Student: How can a small binder cover a surface where oily side chains lie among acids, histidines and exposed backbone? The target is a TetR/AcrR family transcriptional regulator C-terminal domain-containing protein from Traorella, and the minibinder has 64 residues, forming two helices joined by a loop.

Target: MSHTKKALGNALKQLTHEKPFDRISVSDITSKCNLNRQTFYYHFQDKYECLEWVYLHDCLDPLTHGIGIDNWEKRIEKMLMIMSNDQEFYMRTIHATPKSFIDPCFAIFKNLFLHAIHVIDENDYVDDQEEEFISEFLAQGCVGCIISWVDKGMKMTPIDLSSKLKKIEADMEQLKKQKRKLKALR

Starting binder: MRELYNEEFREEFRKFTEEMKNRDGDDDNGYNRRLWLEELDEFFRRLRRRFRRLRRERRREERR

Modelled complex:
């Protein structure tokens, strides 16, 4: 891990507690950690890339650590706990660029749910277009719920939110199984 | 079978994340920071194609 990227990222995080993200300059970041602008631009093209790196390192890496179809709600809970420990940073920055959180979370959730559908539907009853739509719907729903939770001040506990997301996924799976049984009776 | 595919998914994703972390620490050449999202999308696309192929091959073998 780069100690320099970590110092720049920590400086950015500290600055978000002092002023809005759009008012933070590269000079502010480098001054906060006693580095120069050339060092910043060696690592990041702009403050948005620095923010993307902070999100990846601080919350997305913990989300992805050991994630699978049997534990994704627990990995989400872990990420939400990390986010709740620095509420002001996430509340002030989560909409700064979709590349920091929204896009990567969607990609992770969509592919995880697509894989889960593919594994569960061993007889290929669900075609490829339906798999894509269902996985996108679930992923958009999860991302949207997390974003709404941040926007509302993170009032719901991480375990409660992650449990509600898991229940929705489980209920949809149960409904799909019942639909297959009804078709077979005909 | 579900647990086998889940373990393969988890192990392949772990390998991907470790490789991305190793690249993150390379300060020597000033390498352009490859967008993590683009690497993630390509990784998942490759993984999905592999699992679809494996499922089709297994069904072919079961019919023999």
């Amino acid at each position: 891990m780069s100690h320099t990227k970590k110092a720049l990222g920590n400086a950015l995080k500290q600055l978000t507690h002092e002023k809005p993200f759009d008012r933070i300059s590269v000079s502010d970041i480098t001054s906060k950690c006693n580095l120069n602008r050339q060092t910043f631009y060696y690592h990041f093209q702009d403050k948005y890339e620095c923010l993307e790196w902070v999100y990846l390192h601080d919350c997305l890496d913990p989300l992805t650590h050991g994630i699978g179809i049997d534990n994704w709600e627990k990995r989400i809970e872990k990420m939400l706990m990390i986010m709740s420990n620095d509420q002001e940073f996430y509340m002030r920055t989560i909409h700064a660029t979709p590349k920091s959180f929204i896009d990567p979370c969607f990609a992770i959730f969509k592919n995880l749910f697509l894989h889960a559908i593919h594994v569960i539907d061993e007889n290929d009853y669900v075609d490829d277009q339906e798999e894509e739509f269902i996985s996108e719907f679930l992923a958009q729903g999860c991302v949207g719920c997390i974003i709404s939770w941040v926007d509302k001040g993170m009032k719901m506990t991480p375990i409660d939110l992650s449990s509600k997301l898991k229940k929705i996924e489980a209920d949809m799976e149960q409904l799909k199984k019942q639909k297959r049984k009804l078709k077979a009776l005909r | 079978m579900r647990e086998l595919y889940n373990e393969e998914f988890r192990e392949e994703f772990r390998k991907f994340t470790e490789e991305m972390k190793n690249r993150d620490g390379d300060d020597d050449n000033g390498y352009n920071r490859r967008l993590w999202l683009e690497e993630l999308d390509e990784f998942f696309r490759r993984l999905r194609r592999r699992f679809r192929r494996l499922r089709r091959e297994r069904r072919r073998e079961e019919r023999r």

Tutor: Every structure here is modelled, and every effect on binding comes from calculation, not experiment. Each variant is compared with the working design, which is replaced only when outperformed.

Student: What do the binder swaps p.Phe13Val and p.Asp41Tyr do together?

Tutor: The variant underperforms in silico. Phe13, in the first helix, lies against target Thr64 and Ile67, while Asp41, in the second, has no lasting partner. Valine may be too small for that patch, but the variant cannot be placed reliably, and neither swap can be blamed alone.

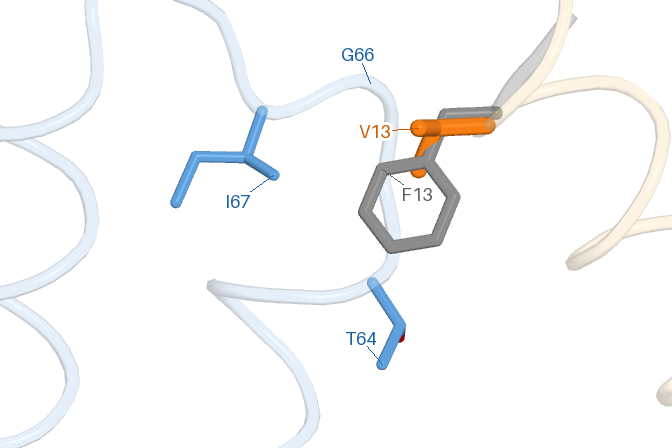
Binder p.Phe13Val near target Thr64, Gly66 and Ile67, with the old side chain gray, the new orange and target residues blue. Here and below, any dashes link polar atoms that lie close in one sampled model; some don't hold up in repeat predictions, and the text doesn't count them.

Student: What about p.Arg10Lys, in the first helix?

Tutor: It outperforms the start in silico and becomes the working design. Lysine keeps the salt bridge to target Asp70, trading arginine's packing and backbone hydrogen bond at target Gly66 for contact with Ile67 and Gly68. Its smaller charged tip may fit this target loop better.

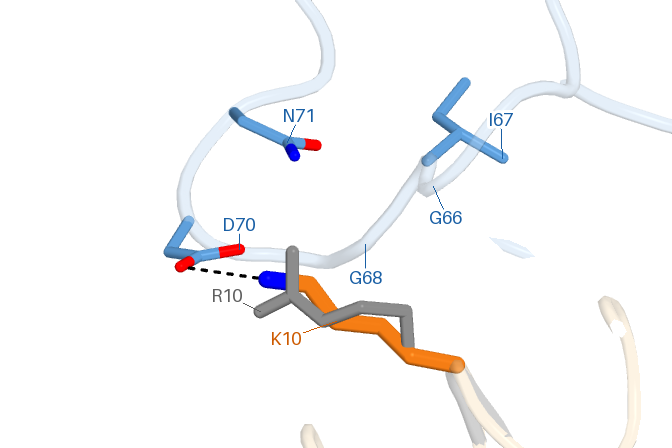
Binder p.Arg10Lys beside target Gly66, Ile67, Gly68 and Asp70.

Student: And p.Asn6Ser with p.Phe13Leu, on that same helix?

Tutor: This pair underperforms in silico. Serine still touches target Ile69 but lacks asparagine's hydrogen bonds to that residue's backbone and to Asp70. Leucine retains target Thr64 and loses Ile67. Either loss of reach could be responsible.

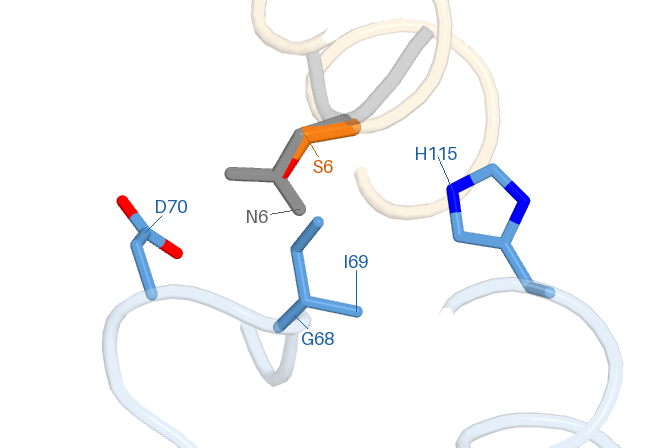
Binder p.Asn6Ser near target Ile69 and Asp70.

Student: How does p.Asp26Pro fare in the binder's loop?

Tutor: In silico, it underperforms. Aspartate hydrogen-bonds to target Ser2 and the backbone of His3 and Thr4, whereas proline rests against target Tyr42. An acid suits the exposed amide groups at the start of a helix, a role proline probably cannot fill.

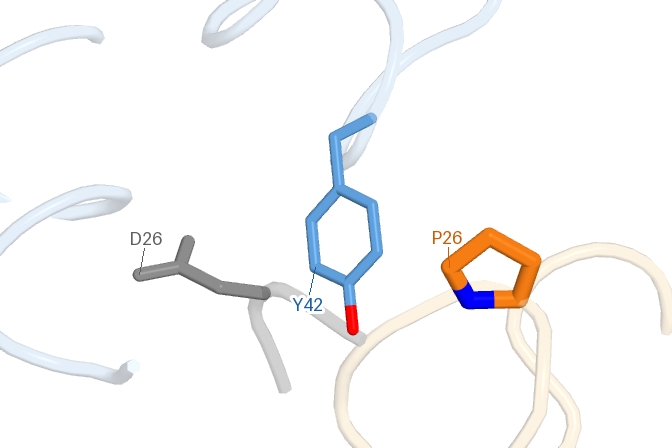
Binder p.Asp26Pro near target Tyr42, with the old binder overlaid on the new pose.

Student: What happens with p.Asp41Pro?

Tutor: It underperforms by a wide margin in silico. Asp41 only grazes target Ala107, yet with proline the model finds no dependable arrangement. Proline lacks a backbone amide hydrogen, so disruption of the binder's second helix is a likely cause.

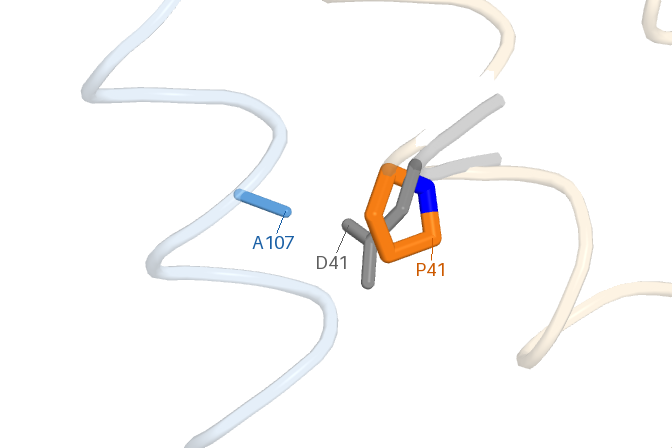
Binder p.Asp41Pro beside target Ala107.

Student: Back in the loop, what about p.Asp26Tyr?

Tutor: That swap underperforms in silico. The hydrogen bonds to target Ser2, His3 and Thr4 disappear, and tyrosine finds no consistent partner. As with proline, the result suggests that this position favors a small acid.

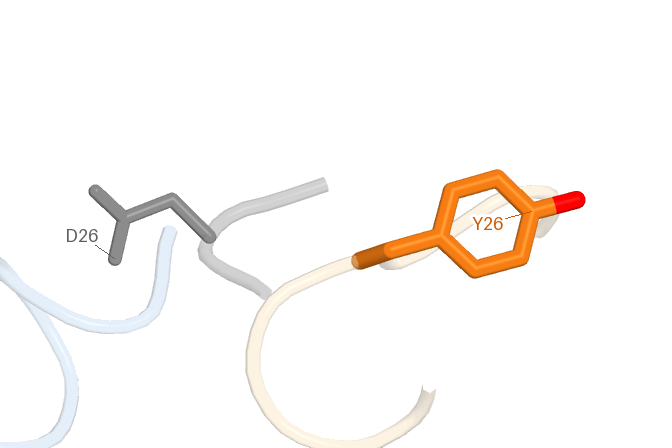
Binder p.Asp26Tyr, with the old binder overlaid on the new pose.

Student: What comes of p.Phe44Gln with p.Arg55Lys, both in the second helix?

Tutor: The variant roughly ties in silico, so neither swap is adopted here. Glutamine keeps contact with target Asn111 and exchanges Ile108 for Leu114. Lysine preserves arginine's salt bridge to target Asp124 and its hydrogen bonds to the His118 and Asp121 backbone, adding contact with Glu122. The swaps might be neutral or might cancel.

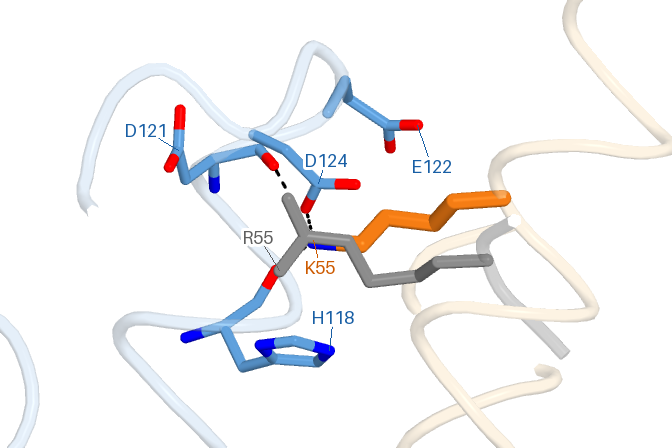
Binder p.Arg55Lys among target His118, Asp121, Glu122 and Asp124.

Student: And p.Arg55Lys alone?

Tutor: It outperforms the working design in silico and is carried forward. Lysine again keeps the polar network while touching target Glu122, and elsewhere binder Arg34 gains a salt bridge to target Glu49. Lysine may sit more snugly in this acidic stretch. By inference, glutamine at binder position 44 offsets that benefit in the paired variant.

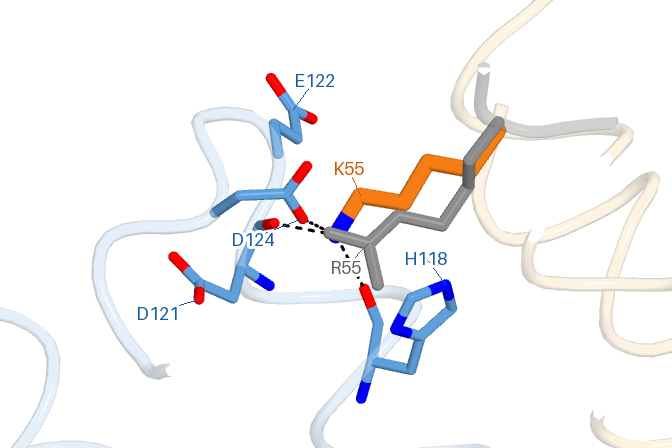
Binder p.Arg55Lys with target His118, Asp121, Glu122 and Asp124.

Student: What does p.Thr17Ser do in the first helix?

Tutor: Serine underperforms threonine in silico. Both merely brush target Thr64, so local contacts don't explain it. Farther away, binder Asp26 loses its hydrogen bonds to the target backbone, and binder Asp28 its salt bridge to target Lys5, which may matter more.

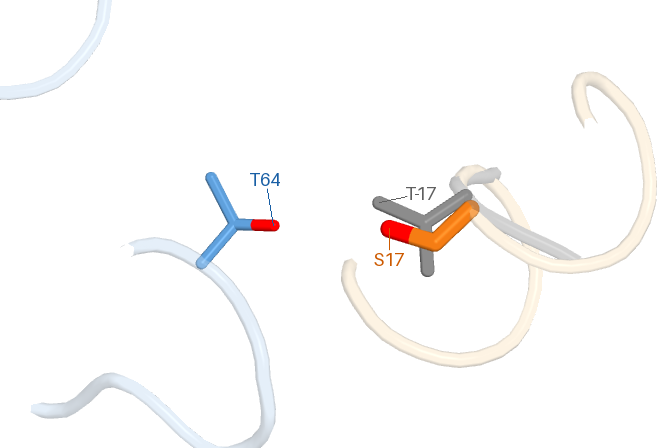
Binder p.Thr17Ser beside target Thr64.

Student: How about p.Phe44Leu?

Tutor: This variant underperforms heavily in silico. Phenylalanine lies against target Ile108 and Asn111, while the leucine variant has no trustworthy placement. Hydrophobicity alone seems insufficient. The ring's shape may matter, though the contacts don't explain why glutamine appears better tolerated.

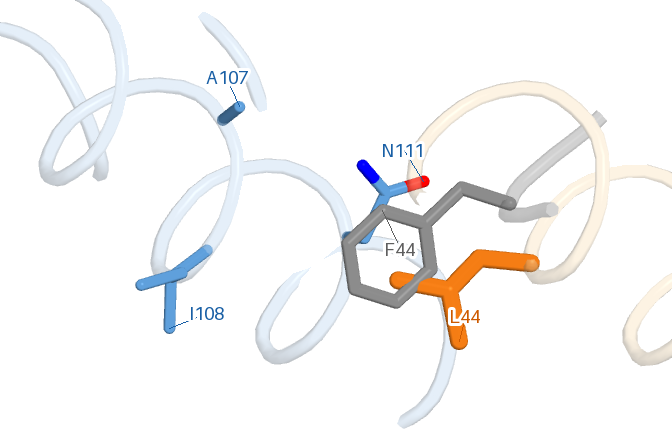
Binder p.Phe44Leu near target Ala107, Ile108 and Asn111.

Student: What follows from p.Arg33Met, early in the second helix?

Tutor: Methionine outperforms arginine in silico and joins the working design. Arginine forms a salt bridge with target Glu52 and touches Trp53. Methionine instead nestles among target Glu52, Leu56, Leu60, Lys99 and Pro104, while binder Tyr31 gains target Leu56 and binder Trp36 gains target Ile108. Covering this largely oily patch with a flexible, nonpolar chain seems worth more than the charge pair.

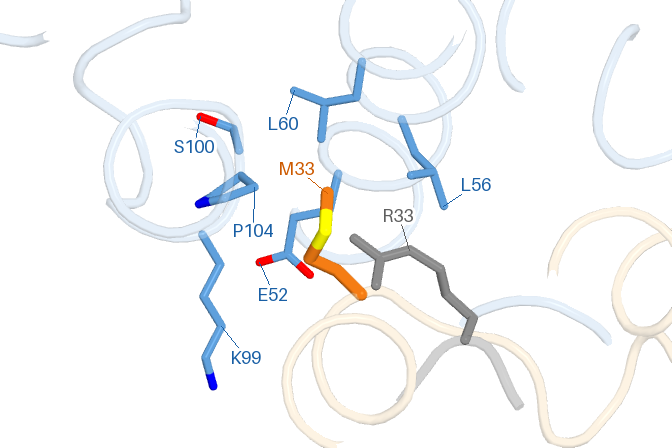
Binder p.Arg33Met among target Glu52, Leu56, Leu60, Lys99 and Pro104, with the old binder overlaid on the new pose.

Student: And p.Arg2Gln with p.Tyr5Leu, at the binder's amino end?

Tutor: Together they outperform the working design in silico, and both stay. Each position still touches target Val119. Position 2 gives up target Ile120 and a salt bridge to Glu122, and position 5 loses a backbone hydrogen bond to target His115. Those losses don't explain the gain, and neither swap earns separate credit.

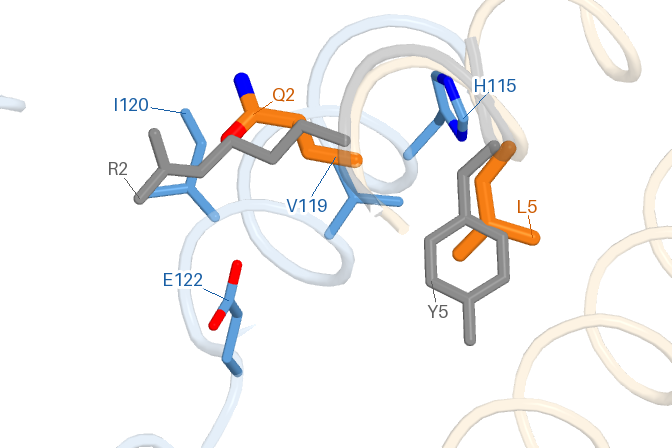
Binder p.Arg2Gln and p.Tyr5Leu near target His115, Val119, Ile120 and Glu122.

Student: What is the effect of p.Phe44Glu?

Tutor: In silico it underperforms severely. Phenylalanine's packing against target Asn111 gives way to a backbone hydrogen bond there and a salt bridge to target Lys110, but the new acid also sits near target Glu132. Repulsion and the missing ring plausibly outweigh the added polar contacts.

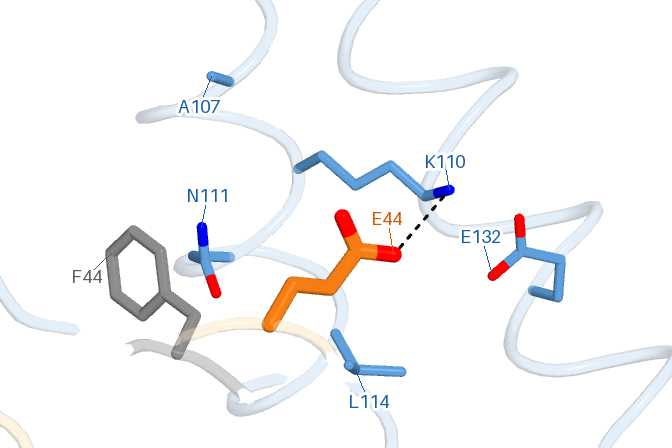
Binder p.Phe44Glu near target Lys110, Asn111 and Glu132.

Student: What about p.Phe9Leu, in the first helix?

Tutor: Leucine underperforms in silico. Phenylalanine spans target Leu112 and His115, whereas leucine reaches only His115, and binder Lys10 loses target Ile67. The larger ring probably fills this space more completely.

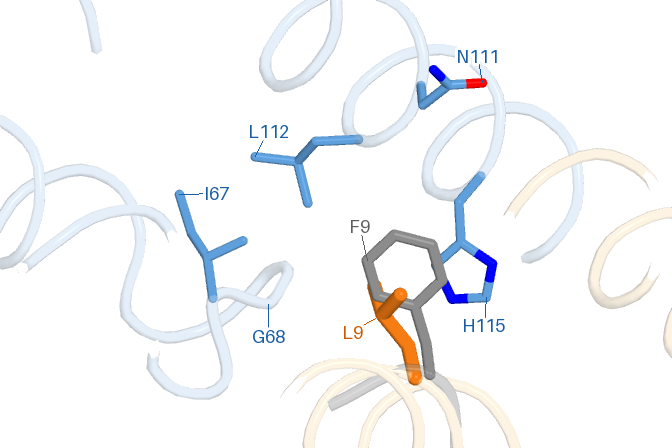
Binder p.Phe9Leu near target Ile67, Leu112 and His115.

Student: How does p.Thr17Ser behave in the present working design?

Tutor: It comes out about level in silico, so threonine stays. Both residues now touch target Thr64 and hydrogen-bond to its backbone, suggesting that the hydroxyl is enough here. The same swap can evidently carry different costs as the rest of a binder changes.

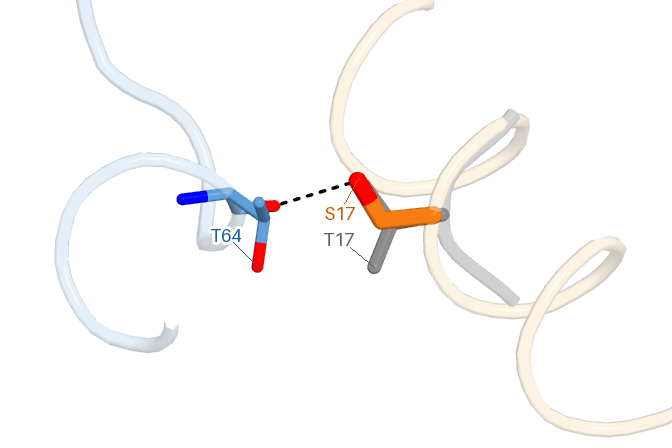
Binder p.Thr17Ser next to target Thr64.

Student: And p.Tyr31Phe, in the loop?

Tutor: Performance is essentially unchanged in silico, and tyrosine remains. Either ring meets target Trp53 and Leu56. Phenylalanine adds the target's Phe44 and Glu52, plus a backbone hydrogen bond with His43. Meanwhile, binder Lys21 and Asp26 lose hydrogen bonds to target His65 and Ser2, respectively, so gains and losses may balance.

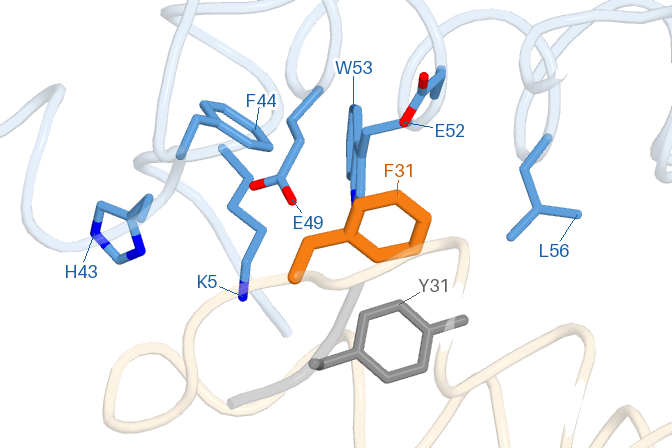
Binder p.Tyr31Phe among target His43, Phe44, Glu52, Trp53 and Leu56.

Student: What if p.Gly25Asp accompanies p.Asp26Ser?

Tutor: The combination underperforms in silico. The new Asp25 hydrogen-bonds to the backbone of target Met1 and Ser2, but Ser26 loses aspartate's hold on Ser2. Shifting the acid, removing glycine's flexibility, or both could unsettle the binder's loop.

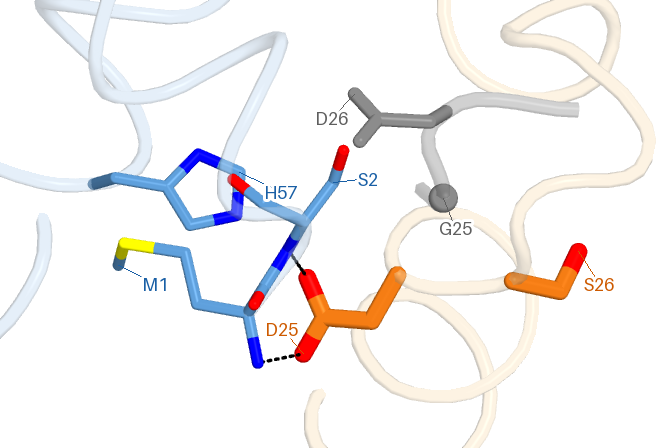
Binder p.Gly25Asp and p.Asp26Ser near target Met1 and Ser2, with the old binder overlaid on the new pose.

Student: What does p.Asp24Leu do in that loop?

Tutor: It underperforms the working design in silico. Aspartate forms a salt bridge with target Lys5 and hydrogen bonds to Trp53 and His57, while leucine manages only a backbone hydrogen bond to Lys5. Despite its aromatic rings, this spot appears to favor a charged hydrogen-bond acceptor.

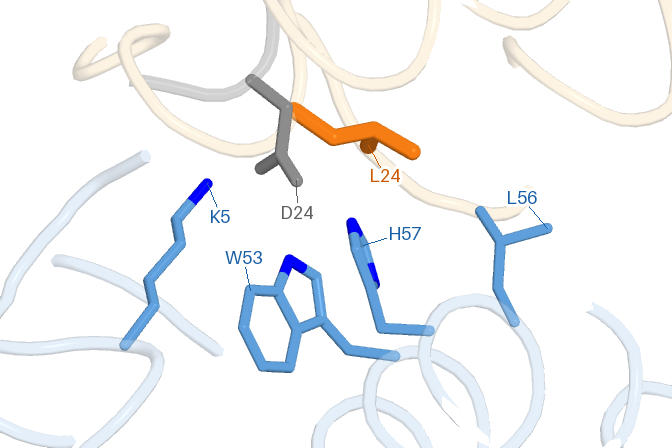
Binder p.Asp24Leu near target Lys5, Trp53 and His57.

Student: Which design is best overall?

Tutor: The one carrying p.Arg2Gln, p.Tyr5Leu, p.Arg10Lys, p.Arg33Met and p.Arg55Lys. It far outperforms the start in silico, and its interface is predicted with confidence.

Final binder: MQELLNEEFKEEFRKFTEEMKNRDGDDDNGYNMRLWLEELDEFFRRLRRRFRRLKRERRREERR

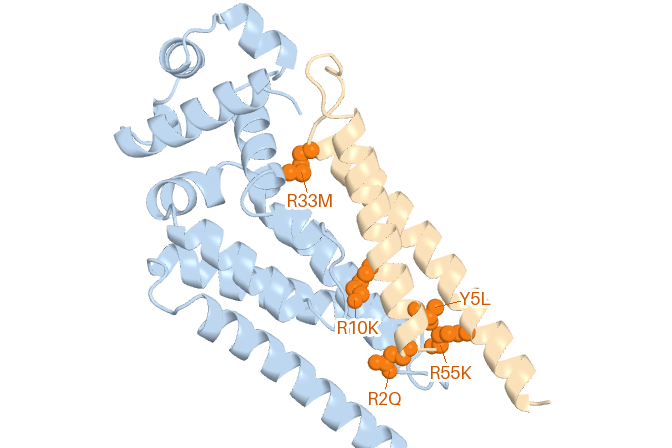
The whole final complex, with the target pale blue, the binder pale orange and side chains that differ from the start as orange spheres.

Student: So what does this target want from a binder?

Tutor: The predictions favor a nonpolar center with polar anchors around it. On the binder, that means phenylalanine at 9, 13 and 44, although 13 changes only in paired swaps. Methionine suits position 33, near target Pro104, alongside the binder's untested Trp36 and Leu37. Binder Gln2 and Leu5 are favored as a pair beside target Val119.

Among the anchors, binder Lys10 and Lys55 suit the target loops bearing Asp70 and Asp124, and binder Asn6 supplies further hydrogen bonds. The binder's loop does best with Asp24 facing target Lys5, Trp53 and His57, and Asp26 facing target Ser2. Binder position 31 accepts tyrosine or phenylalanine, while serine's tolerance at 17 depends on context.

The predictions argue against proline within the second helix, smaller replacements for the central rings, an acid at binder position 44 near target Glu132, and removing the loop aspartates at 24 and 26.